Refining a minibinder against a (2Fe-2S) ferredoxin domain

A leucine sits between a cysteine and a glycine on a loop of the target, a (2Fe-2S) ferredoxin domain-containing protein from Nitrobacteraceae. From there the binding site runs across strands to a proline and a helix, mixing nonpolar surface with polar and positively charged side chains.

The target sequence is: MASKPVVTARLRRASPVLVCKKCLGRIDDGKALRKSLKSDLKRRSAKQDVKSPRVVLTSCLGICPKRAVVVANAATLQNGQYLLLSGADASAEAVTALMPDRVP

The starting binder, 69 residues long, is: DEEEEIEKLIREIAQEIMEDADFSSSSSSGSGSSSAIERFVREMLKRTKGMSRRQAALKALQFFEELQQ

Computed backbone of the complex, before any changes:
């Protein structure tokens, strides 16, 4: 009789997050916003046991506000929504919408 | 014109997620990763014909998620 073998599982990567690069370049703290977004995504991904999503800088996603950055992923787009982030302080709330808690 | 913008979006998504993906490592003989990206973009444009920019982005993300199993 052998002891149970060690079973490993690979973490799935979360859905890519699309960020409008033109919008990002318009706001003063765009670098801080991008940095905060990546950090908050990593933190939330760890809580959900998934790999942090890639952040994809894209051309216009269909709306281009002057003072906000358009952010979306599969979850928000399935709900017919874009997130509009006006600064780095919006990152934590945005990540909650991008990666909602699953019902346990 | 909308189709051109959708192509741009799909290409940008593909470049980022296929850069580290197994797709480029499996097709190294003479073509390179940019050829694989262009082929994929062409296929996605067929699948997203008549869709809005938002719908096309969603379709592309869903398809890439399926491929990255």
């Amino acid at each position: 009789m052998a002891s149970k073998p060690v079973v490993t599982a690979r973490l799935r990567r979360a859905s890519p997050v699309l960020v409008c690069k033109k919008c990002l370049g318009r706001i003063d703290d765009g670098k801080a916003l991008r940095k905060s977004l990546k950090s908050d995504l990593k933190r939330r991904s760890a809580k959900q046991d998934v790999k942090s999503p890639r952040v994809v800088l894209t051309s216009c996603l269909g709306i281009c506000p002057k003072r906000a950055v358009v952010v979306a992923n599969a979850a928000t787009l399935q709900n017919g929504q874009y997130l509009l982030l006006s600064g780095a302080d919006a990152s934590a709330e945005a990540v909650t919408a991008l990666m909602p808690d699953r019902v346990p | 014109d909308e189709e051109e913008e959708i192509e741009k979006l799909i290409r940008e998504i593909a470049q980022e997620i296929m850069e580290d993906a197994d797709f480029s490592s499996s097709s190294s003989s003479g073509s390179g990763s940019s050829s694989a990206i262009e082929r994929f973009v062409r296929e996605m444009l067929k699948r997203t014909k008549g869709m809005s920019r938002r719908q096309a982005a969603l379709k592309a993300l869903q398809f890439f998620e399926e491929l990255q199993q």

The binder meets this site with its first and third helices. Each trial makes one or two substitutions in the parent sequence, meaning the best binder so far, and compares the variant with that parent. All structures and outcomes here are computed predictions, and none has been checked by experiment.

Trial 1 changes leucine 9 to serine and arginine 53 to threonine. As long as both are included, the binder is predicted to fall far short of the parent sequence. In the parent, Leu9 on the first helix rests against target Thr58 and Leu61. Arg53 on the third helix lies along target Leu61 and Gly62 and hydrogen-bonds to the backbone of target Cys60. The variant cannot be placed reliably on the target, perhaps because short polar side chains leave this loop uncovered.

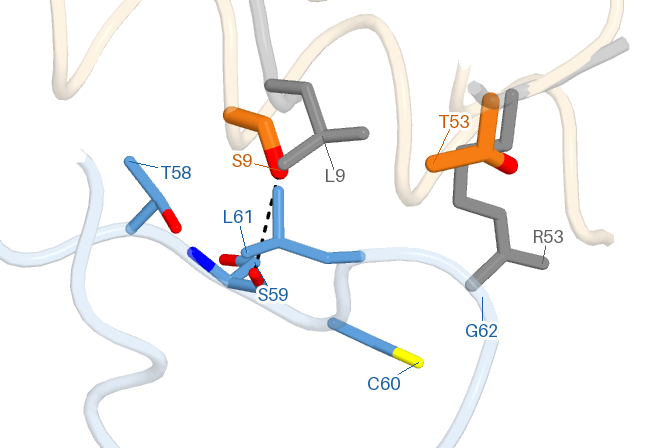
Leucine 9 to serine and arginine 53 to threonine near target Thr58, Cys60 and Leu61, with old side chains gray, new ones orange and target residues blue. Each close-up shows one of several predicted models, with close polar atoms joined by dashes; the text follows the consensus of the predictions, so the two can differ.

Trial 2 changes glutamate 16 to tyrosine and leucine 61 to valine. This variant, set against the parent sequence, is a weaker binder in the prediction. Position 16, on the first helix, touches target Val56 either way. On the third helix, binder Leu61 nestles among target Pro16, Leu18, Asn73 and Ala74, whereas valine misses Asn73. Its shorter reach may matter, although the tyrosine could share responsibility.

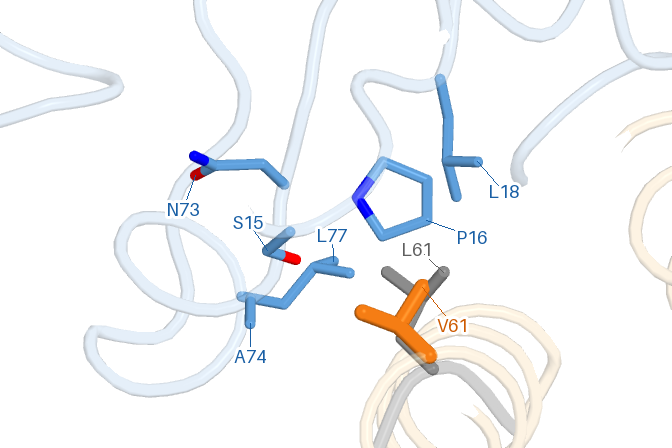
Binder leucine 61 to valine, with target Pro16, Leu18, Asn73 and Ala74.

Trial 3 changes glutamate 12 to glutamine and arginine 53 to serine. When these enter the parent sequence, predicted binding is weakened. Glu12 on the first helix forms a salt bridge with target Lys21 and hydrogen-bonds to the side chain and backbone of target Ser59. Of these polar links, neutral glutamine keeps only the backbone bond, while Ser53 hardly reaches the target loop. A new salt bridge from binder Glu16 to target Arg54 apparently cannot compensate.

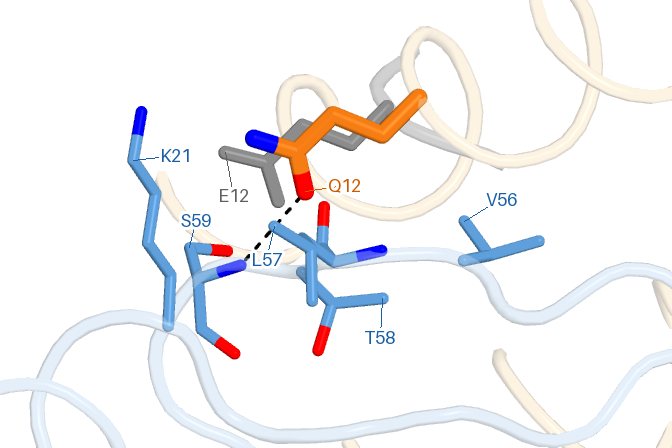
Glutamate 12 to glutamine, with target Lys21, Thr58 and Ser59.

Trial 4 changes isoleucine 13 to threonine and glutamate 16 to lysine. With both included, the binder is expected to underperform the parent sequence by a wide margin. Ile13 covers target Leu18 on a strand, which the smaller, more polar threonine only grazes. Lys16 still meets target Val56, but binder residues 8, 9 and 12 lose contacts with target Thr58 or Ser59, suggesting that the first helix sits less snugly.

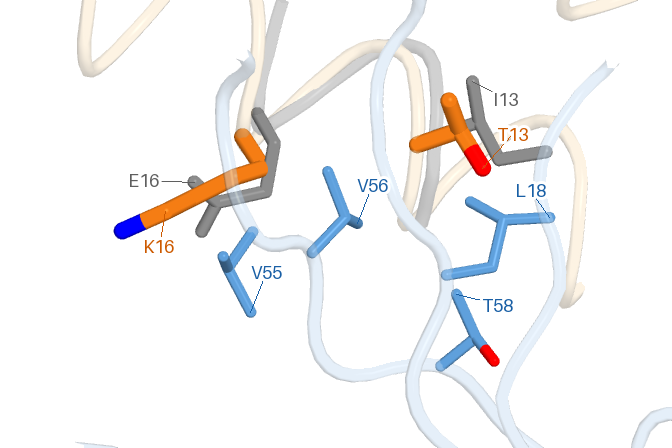
Isoleucine 13 to threonine and glutamate 16 to lysine, with target Leu18, Val56 and Thr58.

Trial 5 changes alanine 57 to lysine and glutamate 65 to isoleucine. Set against the parent sequence, the variant is modelled as a far weaker binder. Both original residues, on the third helix, only brush the target: Ala57 near target Leu18 and Leu77, and Glu65 beside the target loop from Arg12 to Pro16. No dependable complex emerges. Plausibly, a long charged lysine fits poorly among leucines, or isoleucine poorly beside arginines.

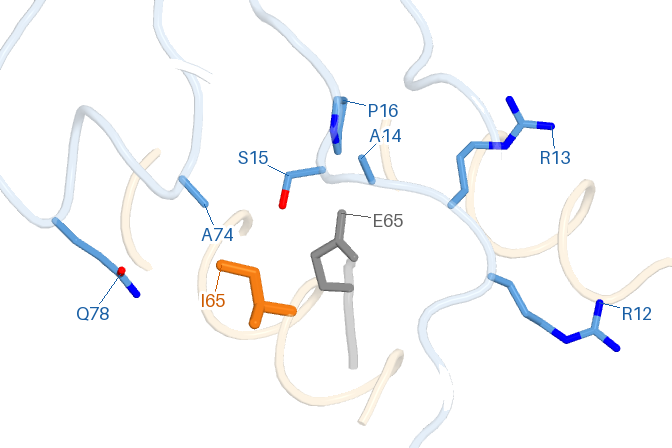
Glutamate 65 to isoleucine, with the target loop from Arg12 to Pro16.

Trial 6 changes glutamate 16 to proline and isoleucine 17 to leucine. When they are introduced, computed binding is left essentially unchanged. The new proline keeps the contact with target Val56, and Leu17 preserves the contact with target Pro16 while also reaching target Arg54. Proline usually strains a helix, so its tolerance here suggests that the glutamate contributes little. The parent sequence is retained.

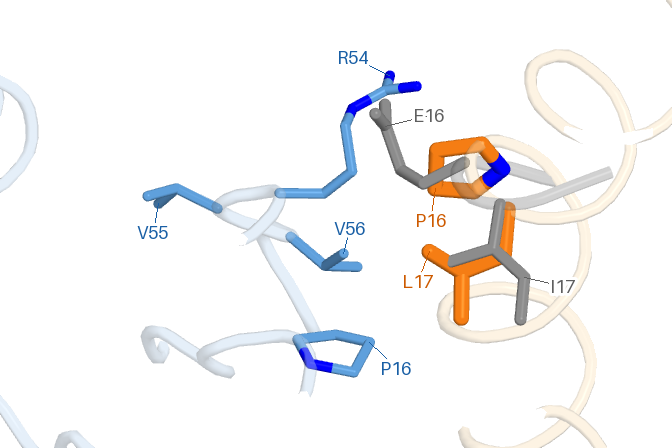
Glutamate 16 to proline and isoleucine 17 to leucine, with target Pro16, Arg54 and Val56.

Trial 7 changes leucine 9 to arginine. As long as it carries this substitution, the binder is predicted to trail far behind the parent sequence. The leucine's fit against target Thr58 and Leu61 gives way to an uncertain binding arrangement. This trial isolates position 9, and suggests that its largely nonpolar surroundings cannot accommodate a long, charged side chain.

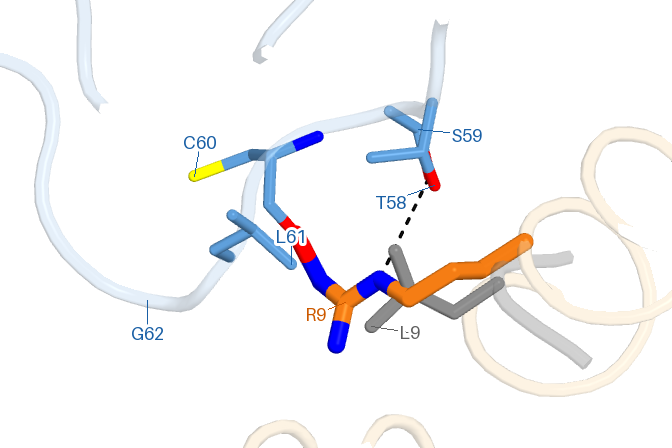
Leucine 9 to arginine, with target Thr58 through Gly62.

Trial 8 changes arginine 53 to tyrosine. The variant, compared with the parent sequence, is a much weaker binder in the model. Tyrosine keeps the backbone hydrogen bond to target Cys60 and still touches target Leu61, but leaves Gly62. Elsewhere, binder Lys8, Leu9 and Glu12 part from target Ser59, Leu61 and Lys21, respectively. The rigid ring seems to unsettle neighbors that the flexible arginine accommodates.

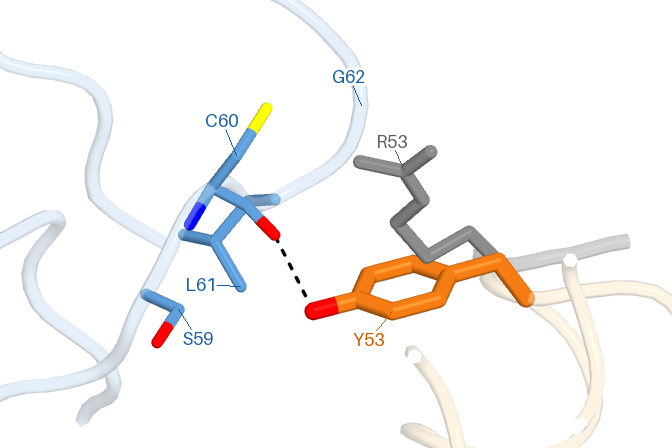
Arginine 53 to tyrosine, with target Cys60, Leu61 and Gly62.

Trial 9 changes leucine 9 to phenylalanine and isoleucine 13 to proline. When both are introduced, predicted binding is greatly weakened. The original pair covers target Thr58, Leu61 and Leu18, while the variant has no trustworthy placement. The ring may be too bulky, the proline may distort the first helix, or both.

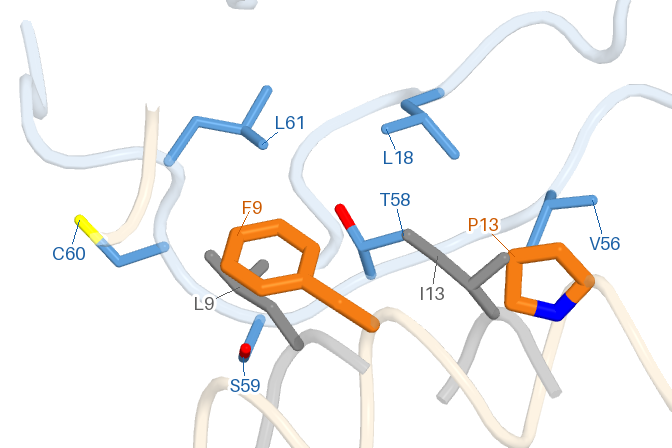
Leucine 9 to phenylalanine and isoleucine 13 to proline, with target Leu18, Thr58 and Leu61.

Trial 10 changes alanine 21 to isoleucine and serine 24 to leucine. As long as these are included, the design is expected to outbind the parent sequence. Both lie late in the first helix, and neither holds a lasting contact with the target before or after. However, nearby binder Asp20 gains a salt bridge with target Arg13. The larger nonpolar side chains may steady this end of the helix, though their separate roles are unknown. Both are carried forward.

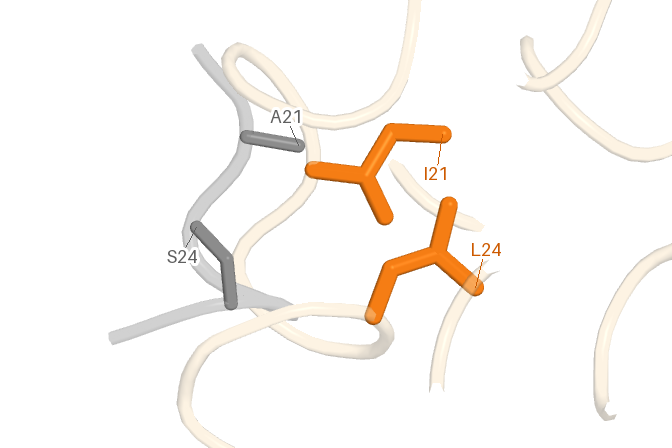
Alanine 21 to isoleucine and serine 24 to leucine, with the old binder laid onto the new pose and no target residue close enough to draw.

Trial 11 changes glutamate 16 to aspartate and phenylalanine 64 to histidine. Set against the new parent sequence, this variant is a weaker predicted binder. Asp16 stays against target Val56 and adds a backbone hydrogen bond with target Arg54. His64, on the third helix, meets target Pro16 as phenylalanine does. The contacts do not explain the decline.

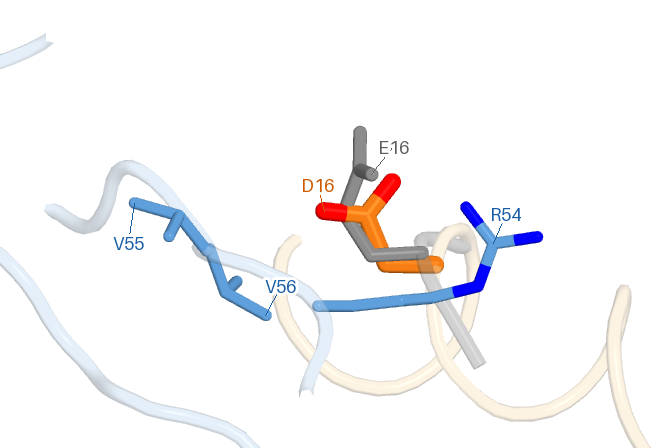
Glutamate 16 to aspartate, with target Arg54, Val55 and Val56.

Trial 12 changes serine 26 to glutamate and glutamine 68 to glycine. When they enter the parent sequence, modelled binding is weakened. Position 26, in a binder loop, has no consistent target partner in either form. Gln68 hydrogen-bonds to the backbone of target Arg13. Glycine loses that bond, and binder Phe64 also leaves target Pro16, so the end of the third helix may be loosening.

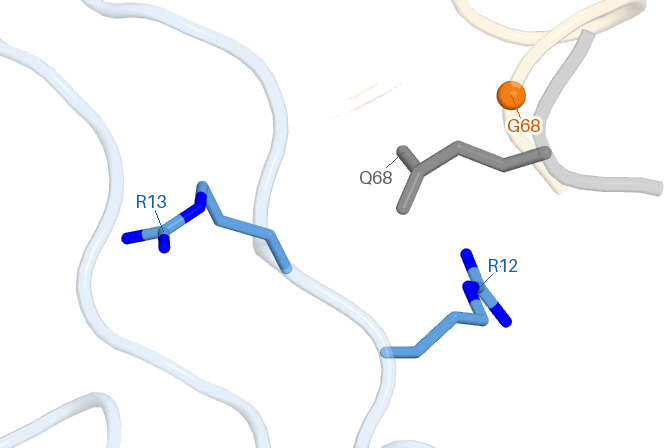
Glutamine 68 to glycine, with target Arg12 and Arg13.

Trial 13 changes leucine 58 to isoleucine and phenylalanine 64 to methionine. With this pair included, the binder is predicted to underperform the parent sequence. Leu58 leans on Ala74, Leu77 and Gln78 of a target helix, and isoleucine, which branches nearer the backbone, misses Ala74. Met64 gives up the ring's contact with target Pro16. Binder Glu65 gains a hydrogen bond to target Ser15, but Gln68 loses its bond to target Arg13. Poorer nonpolar fit at either substituted position could account for the result.

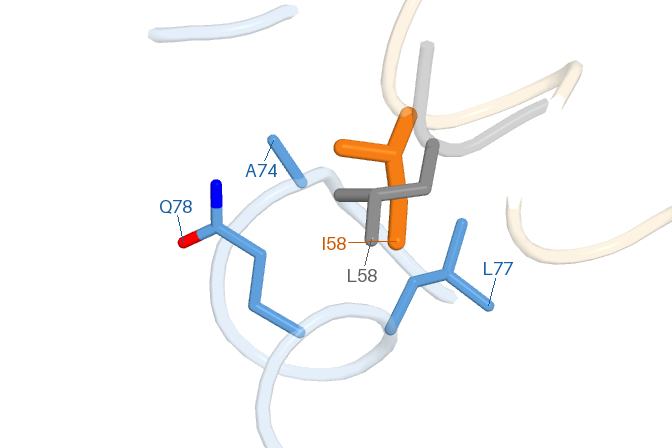
Leucine 58 to isoleucine, with target Ala74, Leu77 and Gln78.

Trial 14 changes the binder's arginine 54 to isoleucine and leucine 61 to phenylalanine. The variant, set against the parent sequence, is computed to be a far weaker binder. Position 54 trades target Tyr82 for target Leu61 and Leu77. Phe61 keeps the leucine's partners, yet more distant links disappear, including binder Glu12 with target Lys21 and binder Ile17 with target Pro16. Either substitution may be shifting the binder across the site.

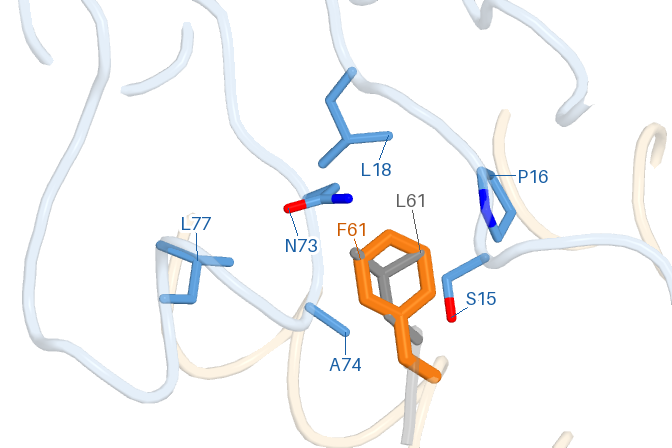
Binder leucine 61 to phenylalanine, with target Pro16, Leu18, Asn73 and Ala74.

Trial 15 changes lysine 8 to tyrosine and aspartate 20 to glutamine. When both are introduced, predicted binding drops sharply. In the parent sequence, Lys8 lies against target Ser59, and Asp20 forms salt bridges with target Arg13 and Arg54. The variant's position is too uncertain to read contacts from. Removing the negative charge between the arginines is a likely cost, although the tyrosine may also interfere.

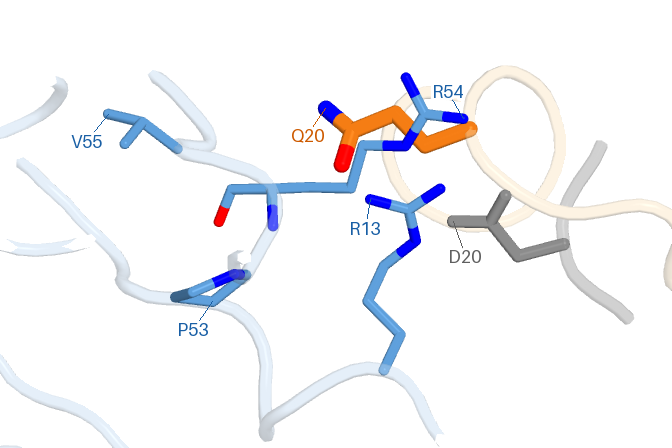
Aspartate 20 to glutamine near target Arg13 and Arg54, with the variant laid onto the earlier design's pose.

Trial 16 changes glutamate 16 to glycine. As long as this substitution is included, the design is predicted to outbind the parent sequence. Glutamate rests on target Val56, which glycine scarcely reaches. Meanwhile, binder Ile17 gains contact with target Arg54, and binder Phe23 with target Arg10. Removing a charged side chain from beside a valine may let the helix settle better, despite glycine's usual cost to helix stability. Gly16 is carried forward.

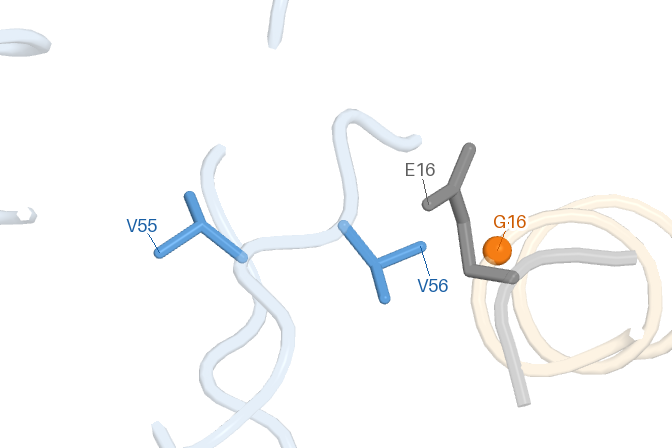
Glutamate 16 to glycine, with target Val55 and Val56.

Trial 17 changes leucine 9 to tyrosine and isoleucine 17 to tryptophan. Beside the parent sequence, this variant is a far weaker binder in the prediction. Leu9 fits against target Thr58 and Leu61, and Ile17 against target Pro16 and Arg54. With large rings at both positions, no convincing complex forms in the model, possibly because of crowding.

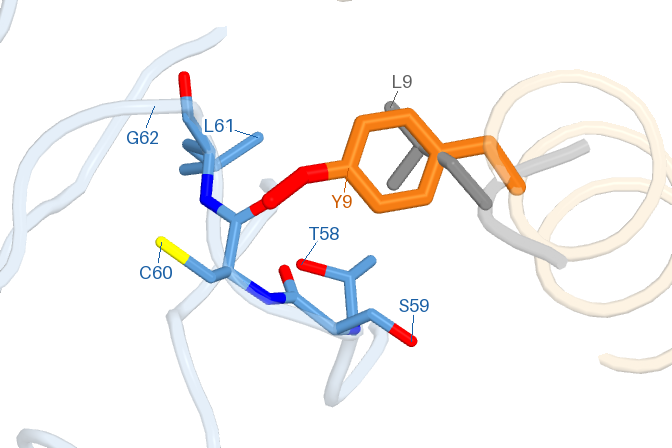
Leucine 9 to tyrosine, with target Thr58 through Gly62.

Trial 18 changes phenylalanine 64 to tyrosine. When it is introduced into the parent sequence, predicted binding stays about the same. Either ring lies against target Pro16, and the added hydroxyl appears to make little difference. The parent sequence is retained.

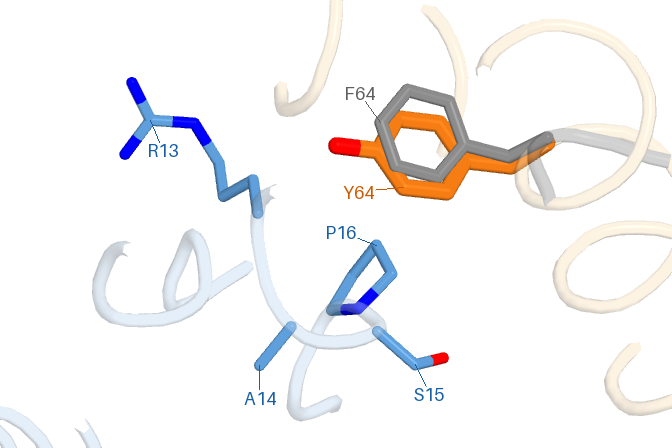
Phenylalanine 64 to tyrosine, with target Arg13 through Pro16.

Trial 19 changes serine 34 to glutamate and phenylalanine 64 to tyrosine. With both included, the design is expected to outbind the parent sequence. Tyr64 stays on target Pro16, and loop position 34 makes no persistent target contact before or after. Binder Glu65 gains a hydrogen bond to target Ser15, while binder Ile17, Phe23 and Gln68 lose their links to target Arg54, Arg10 and Arg13, respectively. Since tyrosine alone is neutral, the gain points to Glu34, at least alongside Tyr64. The contacts do not show why, though extra negative charge may suit this arginine-rich site. Both substitutions are kept.

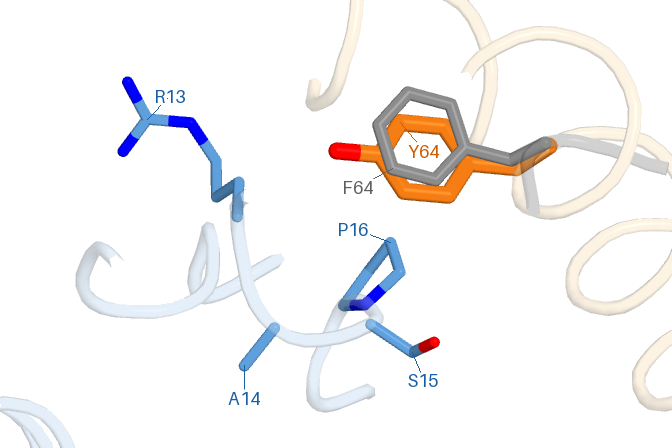
Phenylalanine 64 to tyrosine in the paired variant, with target Arg13, Ser15 and Pro16.

The best design overall comes from trial 19 and is predicted to bind far better than the starting binder. It combines glutamate 16 to glycine, alanine 21 to isoleucine, serine 24 to leucine, serine 34 to glutamate and phenylalanine 64 to tyrosine.

Its sequence is: DEEEEIEKLIREIAQGIMEDIDFLSSSSSGSGSESAIERFVREMLKRTKGMSRRQAALKALQFYEELQQ

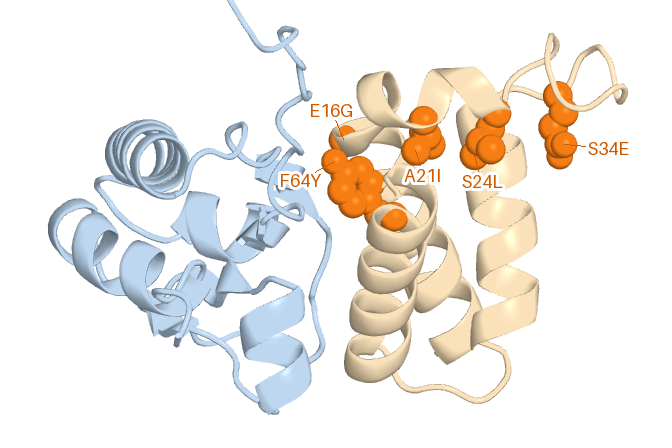
The whole final complex, with the target pale blue, the binder pale orange and side chains that differ from the start as orange spheres.

The predictions favor medium-sized aliphatic side chains at the center of the interface: binder Leu9 against target Thr58 and Leu61, Ile13 against target Leu18, Ile17 and Leu61 around target Pro16, and Leu58 against the target helix. Around them, they favor Glu12 for target Lys21 and Ser59, Asp20 for target Arg13 and Arg54, Arg53 for the backbone of target Cys60, and phenylalanine or tyrosine at position 64. Single substitutions support the preferences at positions 9, 53 and 64, while the others rest on contacts and paired changes.

The predicted gains come from outside that center, with glycine at binder position 16, larger nonpolar residues at 21 and 24 together, and glutamate at 34. The designs that fare best avoid shortening the central side chains, replacing them with rings or charges, and neutralizing the acids that face the target's lysine and arginines.